# Mutating an antibody Fv against T cell receptor beta variable 6-2

The surface covered by this antibody Fv is a face of β-strands, bordered by loops, on T cell receptor beta variable 6-2. All structures and effects on binding described here are a prediction model's presumably sensible estimates, and none is an experimental measurement.

Target sequence: MSLGLLCCGAFSLLWAGPVNAGVTQTPKFRVLKTGQSMTLLCAQDMNHEYMYWYRQDPGMGLRLIHYSVGEGTTAKGEVPDGYNVSRLKKQNFLLGLESAAPSQTSVYFCASSY

Starting design: VH: QVQLQQSGAELSKPGASVKMSCKASGYTFTGFSMHWIKQRPGQGLEWIGYIRPRNGDTEYNQNFKDKATLTADKSSSTAYMELSSLTSEDSAVYYCARFSAAFAYWGQGTTLTVSS VL: DIQLTQSPSSLAVSAGDNVTMSCKSSQSLFDEDEEQNKLAWYQQKPGQSPKLLIYWAKYEASGVPDRFTGSGSGTDFTLTISRVQVEDLAIYYCHQDLDGHTFGGGTKLEIK

Structure prediction before any mutation:
């Protein structure tokens, strides 16, 4: 029997580029059952072209899942498997877990930049 | 750019089966579930079910569990729906659509006509 | 099963008018995990596939004119079209994905 477990943290990430406090994540924390679908929203009001989703795990640092260089476009990051993304509007970058797995228990971060 | 290209119109007889296709391009096929929606002439939209191409998982509307079978071929990025034991009630346009927060991308539809 | 009731079933207006149509759900569409109302609006022009207008009750999809606005929460949702254009002739459907997938019966918009 698989135990459904997920810990999802919310965090606005700043890097050596211009990333600002205008980035929000929804939700900030949830526990999911294995196999459950879940979509996280990253919203920004800074008119940024680039948006990013990362995960952070003990001993592994920050790993890029997917990113978007503009409205309607997405690209794979370092660890894209088991995730999908959608950029249906420039301000909003969605991270989807189509079927949550125990290996996806993590702290998730979104960011945006020019 | 995301495109969903569906197979051509079908003319079938009652009692037969038909298999239609939905070829995806412009995105990672295994990253999203593929859904199928029925629309009879002059009628609204009715959800049939989905398949997750990554692992073959399916879920069906209870009204279609004995009617539709959903499959996917990862190597060709193509989803399939087979409709069995056709009746005139199965005459409709059938759409494939990719879901995330909503159905943002739809195929052009496949028209099925079932007549004696 | 979640039922969606759209009203009116049809209406005819003049170009330039403002239009409001309703979608009511038999139960709340608010998802506590995602913190979103799982309600979308689609436009279907004659002979075409549906086109997404609004997702999660209020977020506009790419390429949708500003005159389309979604609002509401819980069980009551509204699509508003300001300054209706001739090309807005279509049937409008609401759709829920909180539990399975259900579409409303549609509201047909005609231009006089």

Numbering runs sequentially along each chain shown. Binder residues are marked VH or VL, and unmarked residues belong to the target. At the start, VH lies over N84, S86 and E98, CDR-L1 reaches R30, and CDR-L2 and its neighbours cover L41, L88, K89 and L94. Each round mutates the incumbent, the best design so far, and is compared with it.

## Round 1: VH F32W + VL Y55S

Predicted binding is greatly reduced, and the starting design stays. VH W32 extends the phenylalanine's contact with N84 to V85, but VL S55 no longer reaches L88, against which the tyrosine rested. VH T28 also leaves K76, and VH S33 loses its backbone hydrogen bond to E98. The bulkier ring may displace CDR-H1, the serine may leave L88 poorly covered, or both.

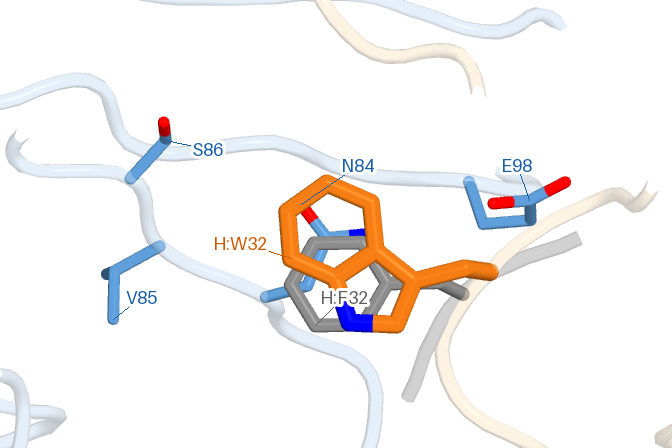
VH F32W beside target N84, V85, S86 and E98, with the old side chain gray, the new one orange and the target's residues blue. These views use one predicted model apiece and draw its polar contacts as dashes; some don't hold up in repeat predictions, and the text doesn't count them.

## Round 2: VL E35W + VL A61H

This pair also lowers predicted binding sharply and is discarded. VL E35 lay against T26 and P27 and formed a salt bridge with R30, whereas the uncharged tryptophan touches only T26. VL H61 presses on L88, which the alanine merely grazed, while VH A104 loses L88 and VH T28 loses K76. Either larger side chain could be shifting the Fv.

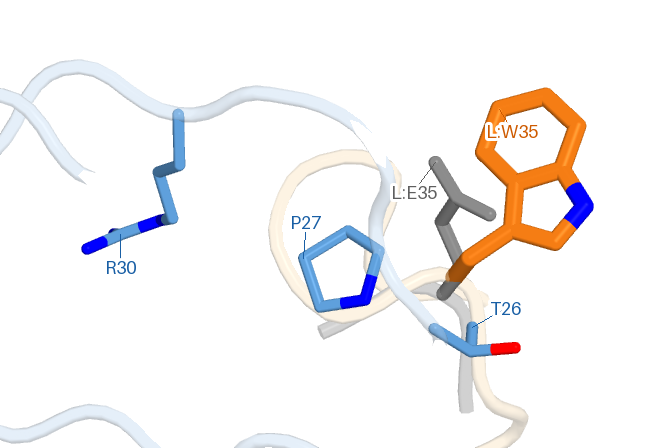
VL E35W with target T26, P27 and R30.

## Round 3: VH G31S + VH R52Y

Predicted binding is improved, making this variant the incumbent. VH S31 keeps the glycine's backbone hydrogen bond to N84. VH Y52 gives up the arginine's hydrogen bonds to S37 and the E98 backbone, and lies against E98 and S99. VH S33 loses its backbone bond to E98, and VH A104 its contact with L88. A rigid ring may suit this loop, or serine may steady CDR-H1, but the contacts alone do not explain the gain.

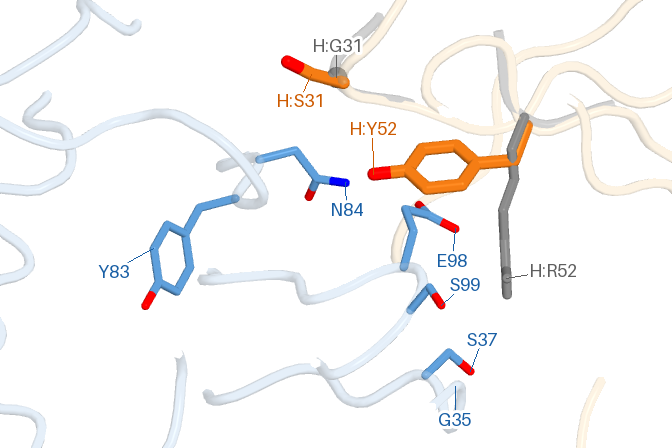
VH R52Y and VH G31S near target S37, N84, E98 and S99.

## Round 4: VH S100I + VL Y55V

Predicted binding improves again, and both mutations are carried forward. Where VH S100 hydrogen-bonded to S86, isoleucine spreads across N84, V85, S86 and L94, plausibly burying more nonpolar strand surface. VL V55, though smaller than tyrosine, retains L88. Nearby, VL E60 gains a backbone hydrogen bond with K89 and VL G63 one with E71, while VL contacts with M38, T39 and L41 thin out.

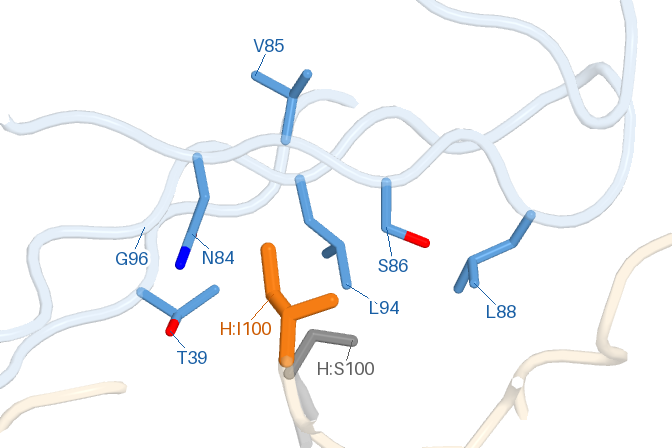
VH S100I among target N84, V85, S86 and L94.

## Round 5: VH S33T + VL E60V

The result is a large reduction in predicted binding, so the incumbent stands. VH S33 only brushed E98, and threonine makes no lasting contact. VL V60 loses both the glutamate's side-chain contact and its backbone hydrogen bond with K89, while VL Y59 leaves N92 and VL S62 leaves E71. This pattern suggests that CDR-L2 loosens without an acidic partner for the lysine.

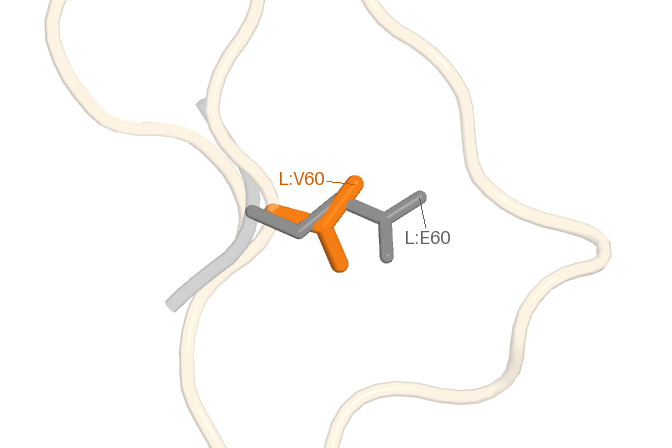
VL E60V, with the old binder laid onto the new pose and no target residue near enough to draw.

## Round 6: VL D33Y + VL W56V

Predicted binding is far weaker, and neither mutation is kept. VL Y33 still touches R30 but cannot form the aspartate's salt bridge. VL V56 falls short of T39 and L94, which the broad tryptophan ring covered. VL E34 regains T39, but the loss of a charge pair, of aromatic packing, or of both apparently outweighs this.

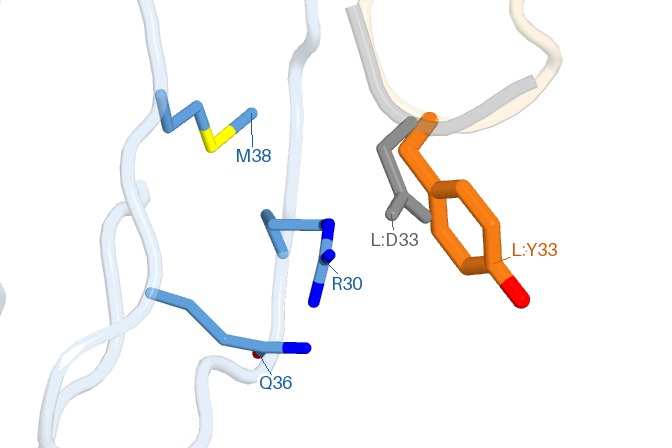
VL D33Y with target R30, Q36 and M38.

## Round 7: VL E34D + VL Y59L

Predicted binding is essentially unchanged, and the incumbent remains. The shorter VL D34 abandons M38 and the hydrogen bond to the T39 backbone, and takes over the R30 salt bridge from VL D33. VL L59 preserves the tyrosine's contacts with L41 and N92 and adds L88. It seems that R30 accepts either acidic neighbour, and that an aliphatic side chain can cover L41.

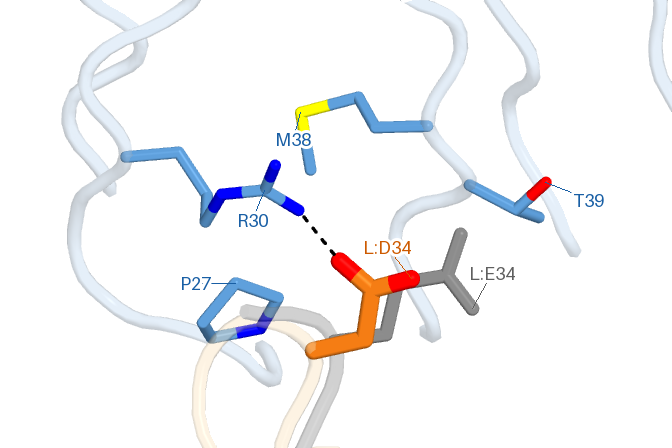
VL E34D near target R30, M38 and T39.

## Round 8: VH F32Y + VH A104D

Here predicted binding is improved, and the variant becomes the new incumbent. VH Y32 keeps its ring against N84 and adds a hydrogen bond to the V85 backbone, which phenylalanine, lacking a hydroxyl, cannot make. VH D104 just reaches S86, where alanine had no stable contact. The hydroxyl is the more visible explanation, although the aspartate may contribute.

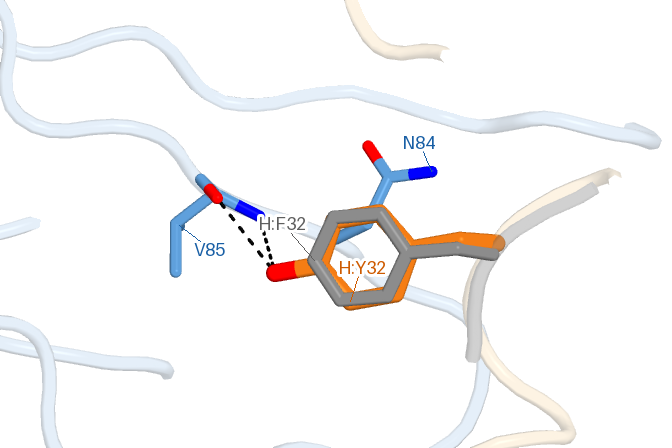
VH F32Y beside target N84 and V85.

## Round 9: VH S31T + VH F99I

These mutations reduce predicted binding and are dropped. VH T31 keeps the backbone bond to N84 and adds contact with G82 and Y83, including a hydrogen bond to the Y83 backbone. VH I99, like the phenylalanine, hardly meets the target. The local contacts do not account for the decline, though VL E60 loses a salt bridge with K89, and the phenylalanine may have supported CDR-H3 from within.

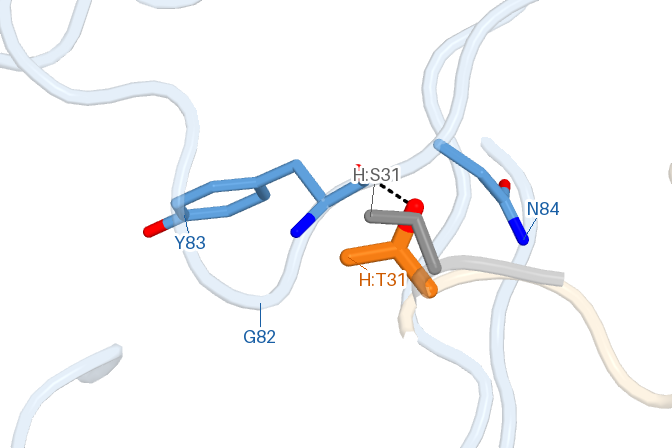
VH S31T with target G82, Y83 and N84.

## Round 10: VL D33E + VL E35S

Predicted binding holds about level, leaving the incumbent in place. VL E33 maintains the contact and salt bridge with R30, so charge appears to matter more there than length. VL S35 only skims T26, where the glutamate lay against T26 and P27, suggesting that this rim contact is dispensable.

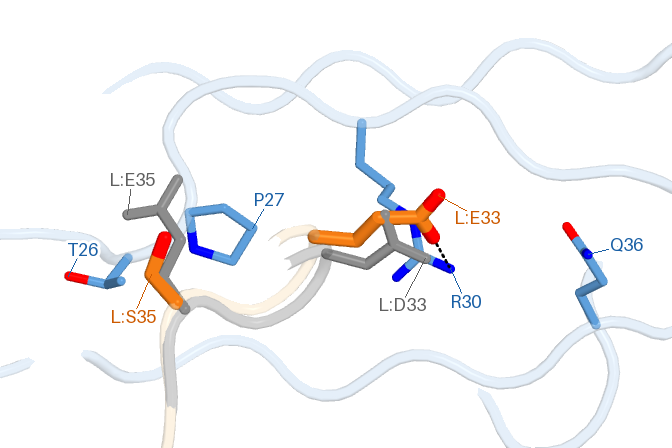
VL D33E and VL E35S near target T26, P27 and R30.

## Round 11: VH I100S + VH D104Q

Predicted binding is reduced, and the incumbent is retained. Restoring VH S100 trades the isoleucine's broad packing for hydrogen bonds to N84 and S86, while VH Q104 stays as peripheral as the aspartate. CDR-L1 also gains hydrogen bonds to R30 and Q36, without rescuing the variant. Together with round 4, this points toward a nonpolar residue at VH 100, though neither round changes that position alone.

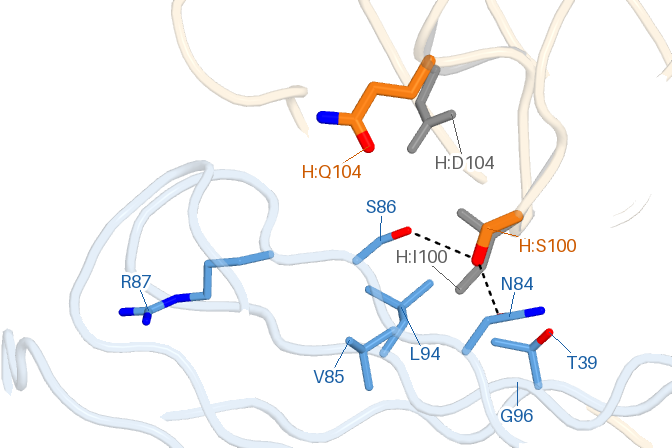
VH I100S and VH D104Q with target N84, V85, S86, R87 and L94.

## Round 12: VH S33T + VL E34M

There is no appreciable change in predicted binding, and the pair is not adopted. VH T33 touches E98 without the serine's hydrogen bond. VL M34 stays against M38 but loses the bond to the T39 backbone, while VL D33 gains one to Q36. Since VH S33T is tolerated here, VL E60V is the likelier cause of the drop in round 5, albeit on a different background.

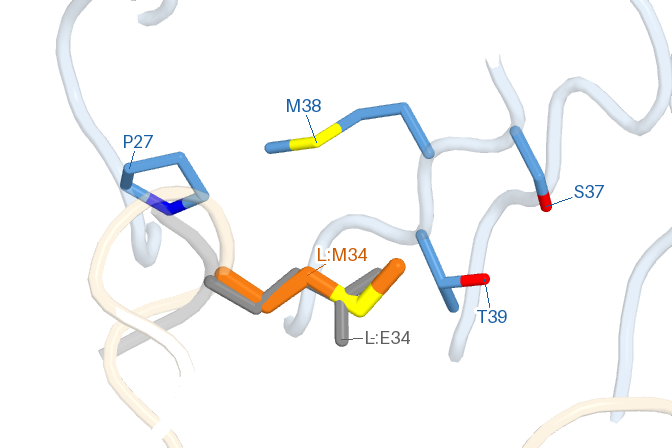
VL E34M beside target M38 and T39.

## Round 13: VH R98Y + VL Y59K

Predicted binding is severely reduced, and the incumbent stays. The variant cannot be placed on the target with confidence, so its contacts are unknown. VH R98 only grazed V85, but may support the base of CDR-H3. VL Y59 covered L41 and N92, and lysine would bring a positive charge to that largely nonpolar patch near K89. Either mutation could be responsible.

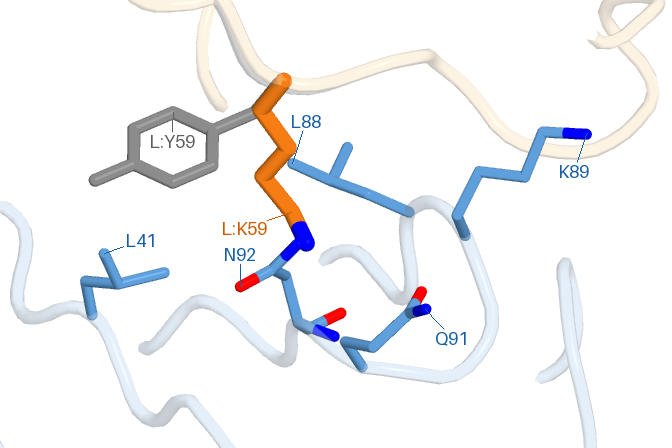
VL Y59K, laid onto the earlier design's pose, with target L41, L88, K89 and N92.

## Round 14: VH S33A + VL S62R

Predicted binding is effectively unchanged, so the incumbent holds. VH A33 keeps contact with E98 but loses the hydrogen bond, which again appears expendable. VL R62 lies against G72 in place of the serine's E71, and forms no salt bridge with that glutamate despite its charge.

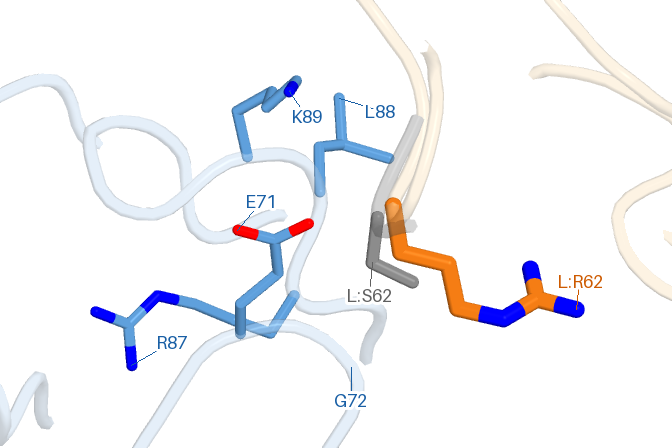
VL S62R near target E71 and G72.

## The resulting design

The best design overall comes from round 8 and carries VH G31S + VH F32Y + VH R52Y + VH S100I + VH A104D + VL Y55V. Its predicted binding is greatly improved over the start, and its interface is modelled with confidence.

Final design: VH: QVQLQQSGAELSKPGASVKMSCKASGYTFTSYSMHWIKQRPGQGLEWIGYIYPRNGDTEYNQNFKDKATLTADKSSSTAYMELSSLTSEDSAVYYCARFIAAFDYWGQGTTLTVSS VL: DIQLTQSPSSLAVSAGDNVTMSCKSSQSLFDEDEEQNKLAWYQQKPGQSPKLLIVWAKYEASGVPDRFTGSGSGTDFTLTISRVQVEDLAIYYCHQDLDGHTFGGGTKLEIK

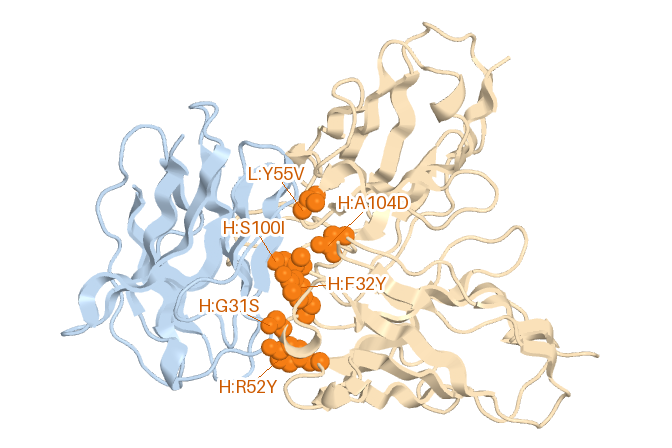
The whole final complex, with the target pale blue, the binder pale orange and side chains that differ from the start as orange spheres.

## What the target wants from a binder

Because mutations came in pairs, these preferences are inferences. Over the central strands, the predictions favor isoleucine at VH 100 against N84 to S86 and L94, and tyrosine at VH 32 to reach the V85 backbone. Serine at VH 31 and tyrosine at VH 52 complete that side.

For VL, they favor nonpolar cover: valine at VL 55 on L88, tryptophan at VL 56 on T39 and L94, and tyrosine or leucine at VL 59 on L41. The flanking basic residues appear to need acids, at VL 33 or VL 34 for R30 and at VL 60 for K89. VH 33 and VL 34, 35 and 62 tolerate some change.

The predictions argue against removing those charge pairs, putting serine at VH 100 or VL 55, shrinking VL W56, or placing lysine at VL 59. Tryptophan at VH 32 or VL 35, histidine at VL 61, threonine at VH 31, and replacement of VH R98 or VH F99 appear only in variants with reduced predicted binding, and warrant caution.